# Reading an antibody interface with ClpS

The target is the ATP-dependent Clp protease adapter protein ClpS from Cyanophyceae: MAVDTIKSRSTSTVRKPAPRYRVLLHNDDFNSMEYVVESLMKVVPSLSMPQAVNVMMQAHVSEVGVVIVCAQEHAEFYCEGLKGKGLTSSIEPEE

The starting binder is an antibody Fv with heavy and light variable domains: VH: QVQLVQSGAEVKKPGASVKVSCKAFGYNPLFNLMHWVRQAPGQGLEWVGWIFFLYDDTRYAQKFQGRVTMTRDTSISTAYMELSRLRSDDTAVYYCARIVGPFRGDYRDYWGQGTMVTVSS VL: DIQMTQSPSSVSASVGDRVTIACQASQSVKDRLNWYQQRPGKAPQLLIYKATSLASGVPSRFSGSGSGTDFTLTINSLQPEDFATYYCQQVKSLPYTFGGGTKLEIK

A model of the two together, with the target as the first chain:
Amino acid sequence: MAVDTIKSRSTSTVRKPAPRYRVLLHNDDFNSMEYVVESLMKVVPSLSMPQAVNVMMQAHVSEVGVVIVCAQEHAEFYCEGLKGKGLTSSIEPEE
Amino acid sequence: QVQLVQSGAEVKKPGASVKVSCKAFGYNPLFNLMHWVRQAPGQGLEWVGWIFFLYDDTRYAQKFQGRVTMTRDTSISTAYMELSRLRSDDTAVYYCARIVGPFRGDYRDYWGQGTMVTVSS
Amino acid sequence: DIQMTQSPSSVSASVGDRVTIACQASQSVKDRLNWYQQRPGKAPQLLIYKATSLASGVPSRFSGSGSGTDFTLTINSLQPEDFATYYCQQVKSLPYTFGGGTKLEIK
């Protein structure tokens, strides 16, 4: 049983919150803006079109855009999905 | 087949405004940037800014911030650049362009024919 | 703003010559560097994108090299139609600044 999955007040031990990860989209020279937006929405269905456009534009202007911040297992899943679409993606700890 | 066609030459006095149009043919401009670049007579190229057609999202070079406004009409595939409070050093050919850069699906740029704007007293 | 410095400002050369044109950025632009040709009275036309990649329809006598801050455009076996002005442009960071240009005059 993972100590970090259940919250119980049986002791005074302080637990660190589960780490959150940023899913990053990196700028690339191969994919169209439309394909990037479509791929973001397909892989991360919680993104609206305005959010996906904003992520794409962040990457275009600043070399990297933040797709979503989530738990590590979800971040790894999204990152691999974006790579599967031919996009350049990585994850990093939020902190 | 891709073509950008700009409005005709303009002669203006200092303090006036000018609005240049650029109509796109042969591609869908919605998920594309339209860049504006100017060139004073005998001088080099200067990036003015861009507009994203799908949303009215614009970026301007700092020296034009506050004097330039870029707009578009998606129904006629046309971009506009308006420059206000004109002065003599705004005399230039103004180009619209689709420039190859990050997130592109095409390895070729496209430029309008240029619009000469002359500012003289 | 990232400043782009081109050299030389002009060059005279003969048909068949090899010409090199340099472009230096004030800070790294990685490979986000375009080269343009502008013939007199015409709009610019892309020659090289991503520092080294030939644009569609550009003759193989044109090549680009470099990354980071130092870039070179090379024209091998210069042709009469290569009389033009050449510009570099960085497309890494806004504003997308151009170099000052290099005018190539053919003897």
């Amino acid at each position: 049983m993972a100590v970090d999955t259940i919250k119980s007040r049986s002791t005074s031990t302080v637990r660190k919150p589960a780490p959150r990860y940023r899913v990053l989209l990196h700028n690339d020279d191969f994919n169209s803006m439309e394909y990037v937006v479509e791929s973001l929405m397909k892989v991360v269905p919680s993104l609206s079109m305005p959010q996906a456009v904003n992520v794409m534009m962040q990457a275009h202007v600043s070399e990297v855009g933040v797709v979503i911040v989530c738990a590590q297992e979800h971040a790894e899943f999204y990152c691999e999905g974006l790579k599967g679409k031919g996009l350049t993606s990585s994850i990093e700890p939020e902190e | 087949q891709v073509q950008l066609v700009q409005s005709g030459a303009e002669v203006k006095k200092p303090g006036a405004s000018v609005k240049v149009s650029c109509k796109a043919f042969g591609y869908n401009p919605l998920f594309n940037l339209m860049h504006w670049v100017r060139q004073a007579p005998g001088q080099g190229l200067e990036w003015v800014g861009w507009i994203f057609f799908l949303y009215d999202d614009t970026r301007y070079a700092q020296k034009f911030q506050g004097r330039v406004t870029m707009t578009r009409d998606t129904s006629i595939s046309t971009a506009y650049m308006e420059l206000s409070r004109l002065r003599s050093d705004d005399t230039a050919v103004y180009y619209c362009a689709r420039i190859v850069g990050p997130f592109r699906g095409d390895y070729r740029d496209y430029w309008g024919q240029g619009t000469m704007v002359t500012v003289s007293s | 703003d990232i400043q782009m410095t081109q050299s030389p400002s002009s060059v005279s050369a003969s048909v068949g010559d090899r010409v090199t044109i340099a472009c230096q950025a004030s800070q790294s632009v990685k490979d986000r560097l375009n080269w343009y040709q502008q013939r007199p009275g015409k709009a610019p036309q892309l020659l090289i994108y991503k520092a080294t990649s030939l644009a569609s329809g550009v003759p193989s006598r044109f090549s680009g090299s470099g990354s980071g801050t130092d870039f070179t455009l090379t024209i091998n076996s210069l042709q009469p139609e290569d009389f033009a002005t050449y510009y570099c442009q960085q497309v890494k960071s806004l504003p997308y600044t151009f170099g000052g240009g290099t005018k190539l005059e053919i003897k």

The site on ClpS has two kinds of surface. Its helices present a largely hydrophobic patch, including Met33, Val37, Met49, Val53, Met56 and Met57, with His60 alongside. Its loops supply polar and acidic residues, including Asn27, Asp28, Asp29 and Glu63.

Every structure and outcome here is a computed prediction, and no binding has been measured. Numbering is sequential along each chain rather than by an antibody scheme. Each variant is built on and compared with the baseline, the best design so far.

## 1. Heavy Leu33

What happens with tryptophan in place of heavy Leu33, in CDR-H1?

Result: The edit is computed to be strongly unfavorable. Leucine rests against target Met33 and His60, whereas the tryptophan variant has no reliably predicted binding arrangement. The large indole ring probably needs more room than this position offers, and leucine stays.

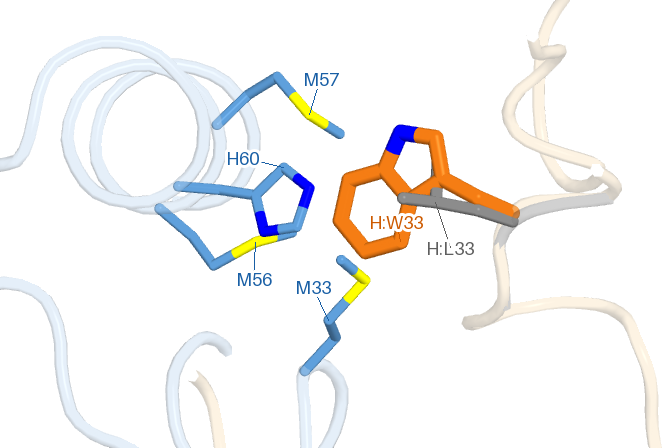
Tryptophan (orange) in place of heavy Leu33 (gray), overlaid on the baseline pose with target Met33, Met56, Met57 and His60 (blue). Throughout, dashed lines are the polar contacts of just the one model drawn; the text counts only contacts that most of the models share.

## 2. Heavy Leu54

How does phenylalanine fare in place of heavy Leu54, in CDR-H2?

Result: This variant is computed to be unfavorable and is set aside. Leucine only grazes target Met49 and Val53. With phenylalanine the modelled complex becomes uncertain, so a poor fit for the rigid ring is only a guess.

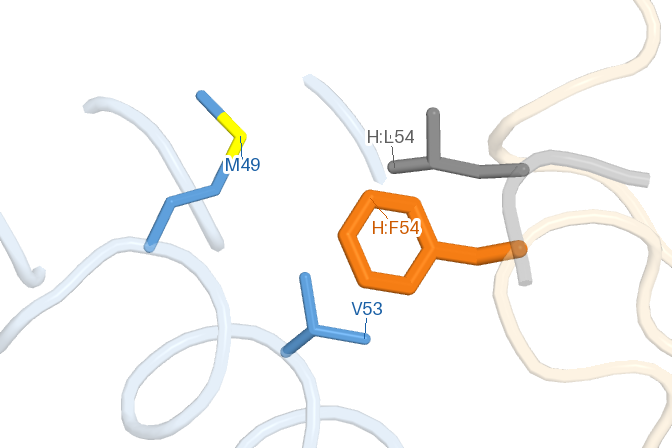
Phenylalanine in place of heavy Leu54, with target Met49 and Val53.

## 3. Light Lys30

What does arginine do in place of light Lys30, in CDR-L1?

Result: The effect is computed to be neutral, and the baseline stands. Lysine brushes target Glu63, while arginine forms a salt bridge with it, and heavy Phe52 gains contact with target Met56. The new charge pair may only just repay the cost of displacing water.

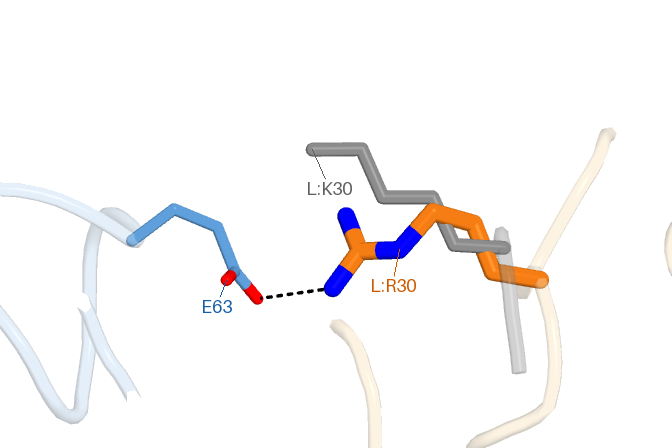
Arginine in place of light Lys30, with target Glu63.

## 4. Heavy Phe31 and Tyr107

What follows from tryptophan in place of heavy Phe31, in CDR-H1, together with lysine in place of heavy Tyr107, in CDR-H3?

Result: The pair is computed to be favorable and enters the baseline. Phenylalanine lies against target Glu34 and Val37; tryptophan keeps these and extends over Met33, Met49 and Val53. Tyrosine skims target Asp29 and Phe30, while lysine hydrogen-bonds to the Asp29 backbone.

Elsewhere, heavy Phe52 picks up target Met56, and light Tyr96 loses its hydrogen bond to target His60. Broader hydrophobic coverage and a positive charge beside an acidic loop both make chemical sense, but neither edit can be credited alone.

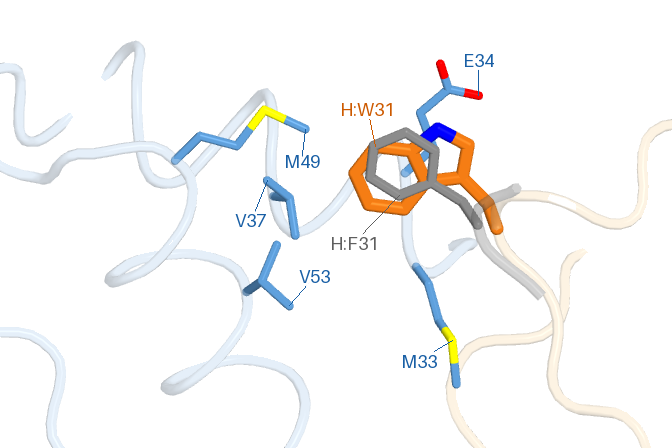
Tryptophan in place of heavy Phe31, with target Met33, Glu34, Val37, Met49 and Val53.

## 5. Heavy Phe52

How does the interface respond to valine in place of heavy Phe52, in CDR-H2?

Result: Valine is computed to be strongly unfavorable, so phenylalanine remains. The ring sits against target Met33, Met56 and Met57, and without it the antibody cannot be placed with confidence. Methionines pack well around aromatic rings, and a short, branched side chain probably cannot span this cluster.

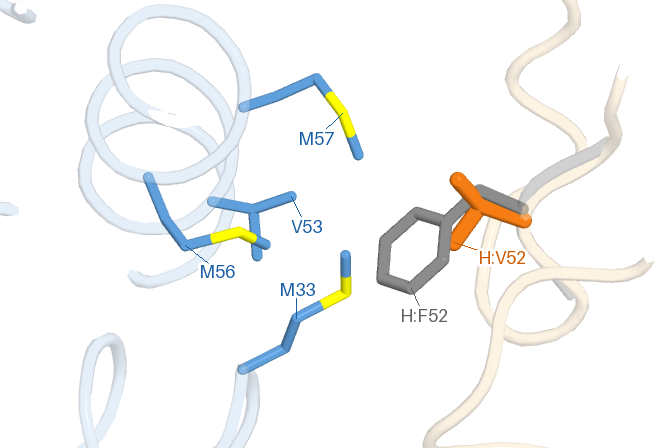
Valine in place of heavy Phe52, overlaid on the baseline pose with target Met33, Val53, Met56 and Met57.

## 6. Heavy Arg104

What would you expect from glutamine in place of heavy Arg104, in CDR-H3?

Result: The edit is computed to be strongly favorable and is carried forward. Arginine forms a salt bridge with target Asp29 in the starting design, but in the baseline it merely skirts the loop from Asp29 to Ser32. With glutamine, this position makes a backbone-to-backbone hydrogen bond with target Asn31. Since that bond uses main-chain atoms, the smaller, neutral side chain may help indirectly, by letting the loops settle together.

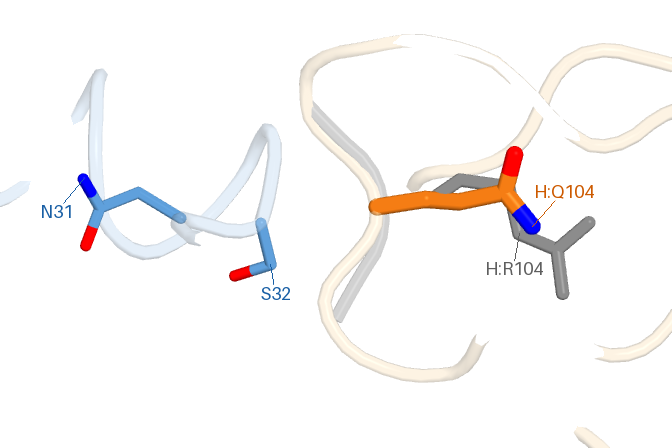
Glutamine in place of heavy Arg104, with target Asn31 and Ser32.

## 7. Heavy Trp50 and light Lys50

What about aspartate in place of heavy Trp50, in CDR-H2, with arginine in place of light Lys50, in CDR-L2?

Result: Together they are computed to be strongly unfavorable, and neither is kept. Tryptophan covers target Met57 and Val61, whereas aspartate finds no lasting contact. Arginine still lies against target Asp29 but lacks the salt bridge that lysine makes.

The salt bridge to target Glu63 passes from light Arg32 to light Lys30, and light Tyr96 regains its hydrogen bond to target His60. Lost hydrophobic packing is a plausible cost, though either edit could contribute.

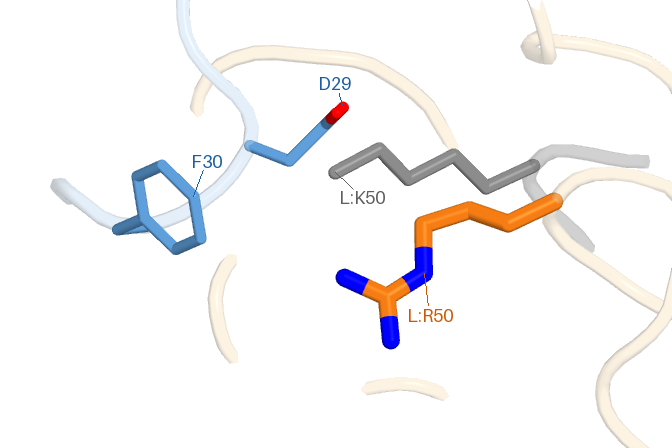
Arginine in place of light Lys50, with target Asp29 and Phe30.

## 8. Heavy Gly101

What comes of threonine in place of heavy Gly101, in CDR-H3?

Result: The variant is computed to be about level with the baseline, which keeps glycine. Glycine has no persistent target contact, and threonine only just reaches target His60. Heavy Phe103 also loses its packing against target Met33. There seems to be room for this side chain, but little for it to do.

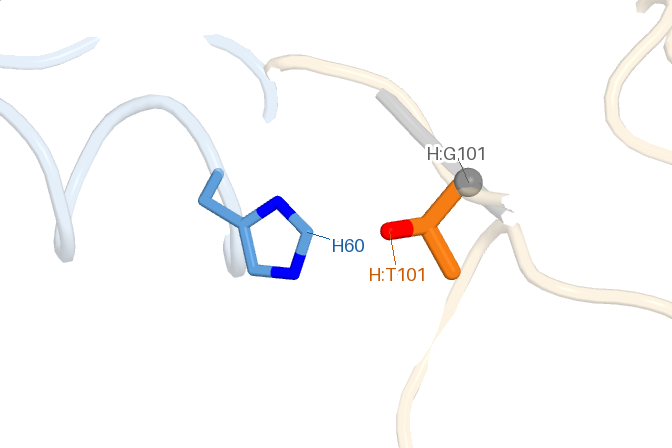
Threonine in place of heavy Gly101, with target His60.

## 9. Heavy Phe52 and Phe103

How does the design fare with tryptophan in place of heavy Phe52 and lysine in place of heavy Phe103, in CDR-H3?

Result: This combination is computed to be strongly unfavorable and is dropped. In the baseline, heavy Phe52 meets the methionine cluster, while heavy Phe103 nestles among target Asn27, Asp28, Met33, Val36, Met56, Ala59 and His60, with backbone hydrogen bonds to Asp28 and Met33. The variant yields no dependable model of the complex. Burying a charge in that largely nonpolar pocket is probably costly, and the tryptophan may add crowding.

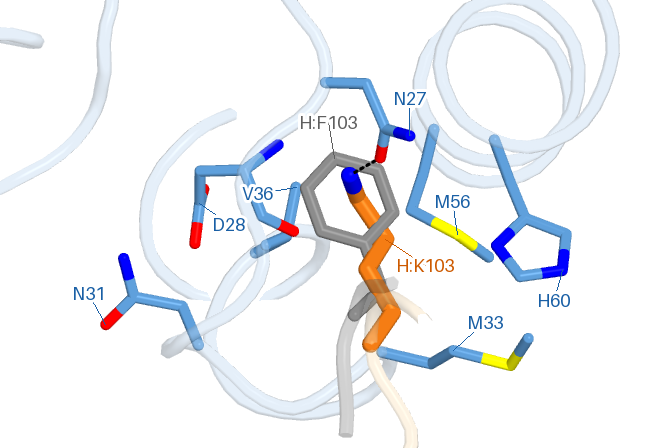
Lysine in place of heavy Phe103, with target residues including Asp28, Met33, Val36, Met56 and His60.

## 10. Heavy Tyr55

Where does asparagine in place of heavy Tyr55, in CDR-H2, leave the design?

Result: Asparagine is computed to be favorable and joins the baseline. Tyrosine leans on target Pro50 and Val53, while asparagine scarcely meets Val53. The neighboring heavy Leu54, however, now packs against that valine. Removing the ring may allow the leucine to sit closer to the helix.

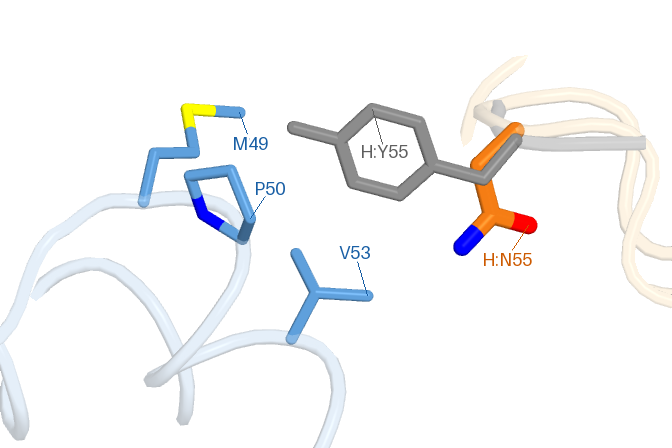
Asparagine in place of heavy Tyr55, with target Met49, Pro50 and Val53.

## 11. Heavy Trp31 and Lys107

What happens with methionine in place of heavy Trp31 and alanine in place of heavy Lys107?

Result: The pair is computed to be strongly unfavorable, so the baseline holds. Methionine retains target Glu34 and Val37 but gives up tryptophan's reach to Met33, Met49 and Val53. Alanine loses the hydrogen bond to the backbone of target Asp29. Both losses may matter, and this variant cannot separate them.

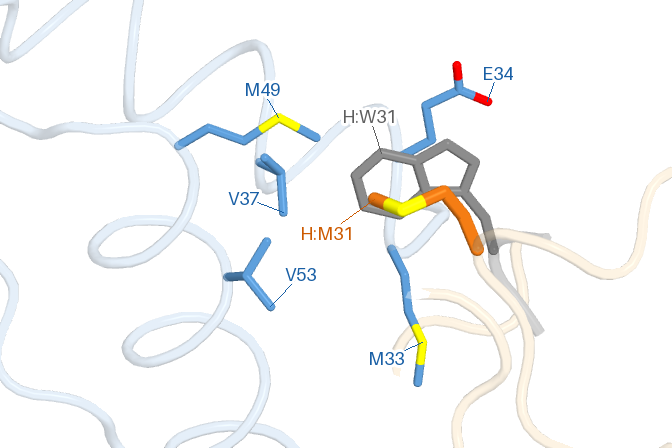
Methionine in place of heavy Trp31, with target Met33, Glu34, Val37, Met49 and Val53.

## 12. Heavy Trp31

What does aspartate do in place of heavy Trp31?

Result: This single edit is computed to be strongly unfavorable, and tryptophan stays. Aspartate touches target Met33 and Glu34 and hydrogen-bonds to the Glu34 backbone, but loses Val37, Met49 and Val53. It also brings a negative charge close to that glutamate. Repulsion and lost hydrophobic coverage probably outweigh the new bond.

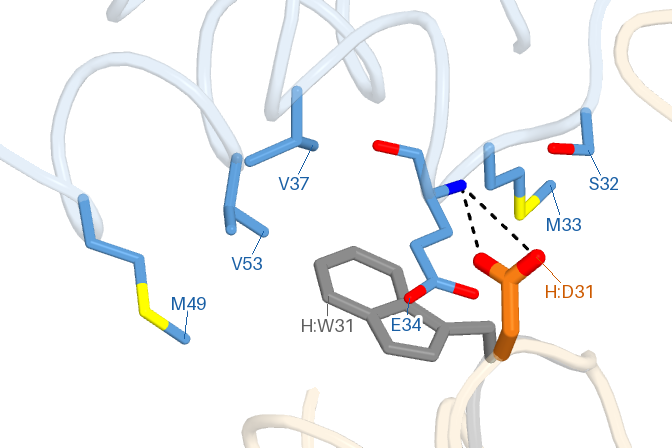
Aspartate in place of heavy Trp31, with target Ser32, Met33, Glu34, Val37, Met49 and Val53.

## 13. Heavy Arg59 and Gly105

What follows from glutamine in place of heavy Arg59, in CDR-H2, and aspartate in place of heavy Gly105, in CDR-H3?

Result: The net effect is computed to be neutral, and neither edit is adopted. Glutamine loses arginine's faint contact with target Met57 and Val61, while aspartate, like glycine, only brushes target Phe30 and Ser32. Light Asp31 is no longer near the like charge of target Asp29, but light Arg32 loses its salt bridge to target Glu63. These shifts may offset each other.

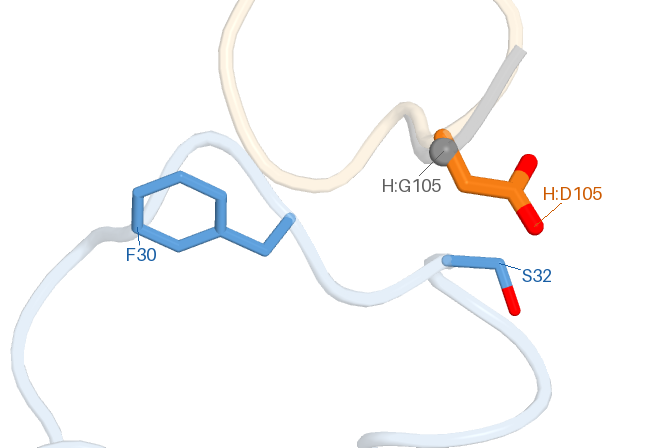
Aspartate in place of heavy Gly105, with target Phe30 and Ser32.

## 14. Heavy Asp56

How does glycine fare in place of heavy Asp56, in CDR-H2?

Result: Glycine is computed to be neither favorable nor unfavorable, so aspartate remains. Neither residue holds a contact with the target, which probably explains why removing the charge matters so little.

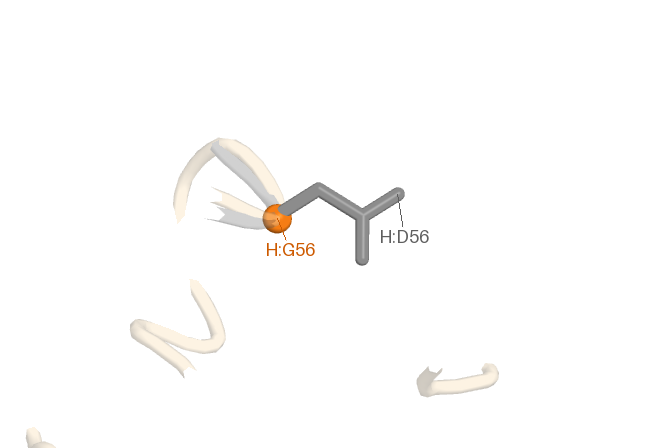
Glycine in place of heavy Asp56, with no target residue near enough to draw.

## 15. Heavy Pro102 and Lys107

What would you expect from arginine in place of heavy Pro102 and glycine in place of heavy Lys107, both in CDR-H3?

Result: The variant is computed to be unfavorable and is not kept. Arginine preserves proline's packing against target Asn27 and His60 and its backbone hydrogen bond to His60, and adds a salt bridge to Glu63. Glycine loses lysine's bond to the backbone of target Asp29.

Heavy Phe103 also loses contact with target Leu25 and its backbone bond to Met33, while light Lys30 replaces light Arg32 as a partner of target Glu63. Together the edits may unseat CDR-H3 more than a new salt bridge can make up for.

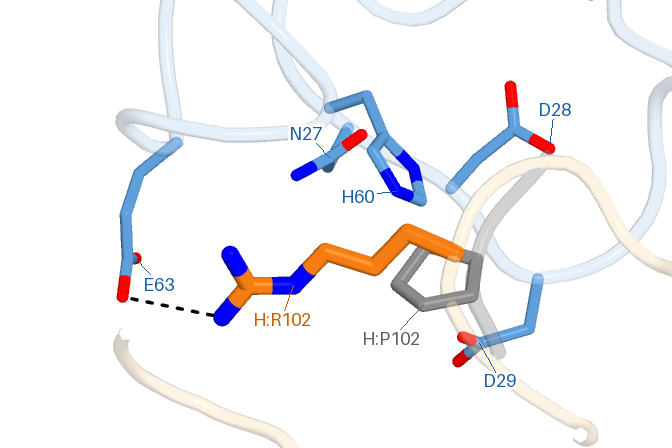
Arginine in place of heavy Pro102, with target Asn27, Asp28, Asp29, His60 and Glu63.

## 16. Heavy Gly105

What comes of serine in place of heavy Gly105?

Result: The edit is computed to be neutral, leaving the baseline unchanged. Glycine grazes target Phe30 and Ser32, and serine adds only a glancing touch on Asn31. Light Asp31 no longer sits close to target Asp29, with no evident benefit.

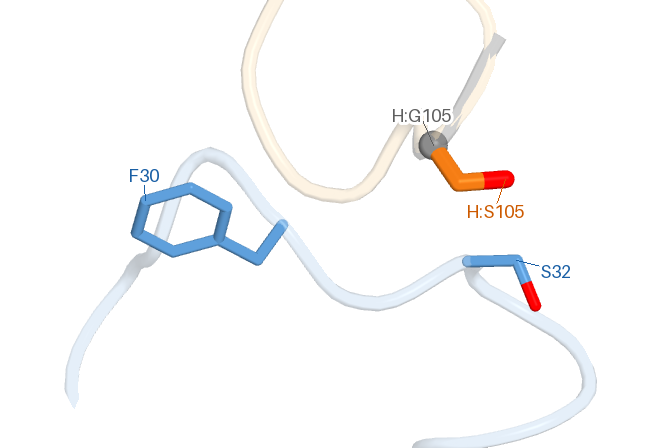
Serine in place of heavy Gly105, with target Phe30 and Ser32.

## What ClpS asks of a binder

The best design overall is variant 10: VH: QVQLVQSGAEVKKPGASVKVSCKAFGYNPLWNLMHWVRQAPGQGLEWVGWIFFLNDDTRYAQKFQGRVTMTRDTSISTAYMELSRLRSDDTAVYYCARIVGPFQGDKRDYWGQGTMVTVSS VL: DIQMTQSPSSVSASVGDRVTIACQASQSVKDRLNWYQQRPGKAPQLLIYKATSLASGVPSRFSGSGSGTDFTLTINSLQPEDFATYYCQQVKSLPYTFGGGTKLEIK

It carries tryptophan in place of heavy Phe31, asparagine in place of heavy Tyr55, glutamine in place of heavy Arg104 and lysine in place of heavy Tyr107. It is computed to be far more favorable than the start, and its interface is predicted with confidence.

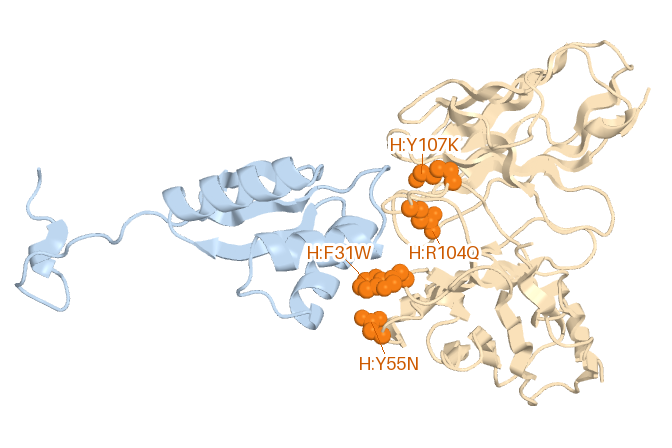
The final complex, with the target pale blue, the binder pale orange and side chains that differ from the start as orange spheres.

The predictions favor an aromatic core over the target's methionine-rich helices: a broad tryptophan at heavy 31, phenylalanine at heavy 52 and leucine at heavy 33. Heavy Phe103 fills a pocket and heavy Trp50 covers target Met57, although both are edited only in pairs. At the edge of the patch, the preference is for leucine at heavy 54 beside a modest asparagine at heavy 55.

Along the target's polar loop, the models favor glutamine over arginine at heavy 104. The best design also has heavy Pro102 against target His60, heavy Lys107 bonded to the backbone of target Asp29, and positive light Arg32 and Lys50 paired with that aspartate's charge. The edits tried at light 30 and heavy 56, 59, 101 and 105 make little difference.

The predictions argue against large rings at heavy 33 or 54, a short side chain at heavy 52, and charges in place of the core aromatics. They give no clear reward for extra salt bridges to target Glu63, and favor well-fitted hydrophobic packing supported by hydrogen bonds to the target's backbone.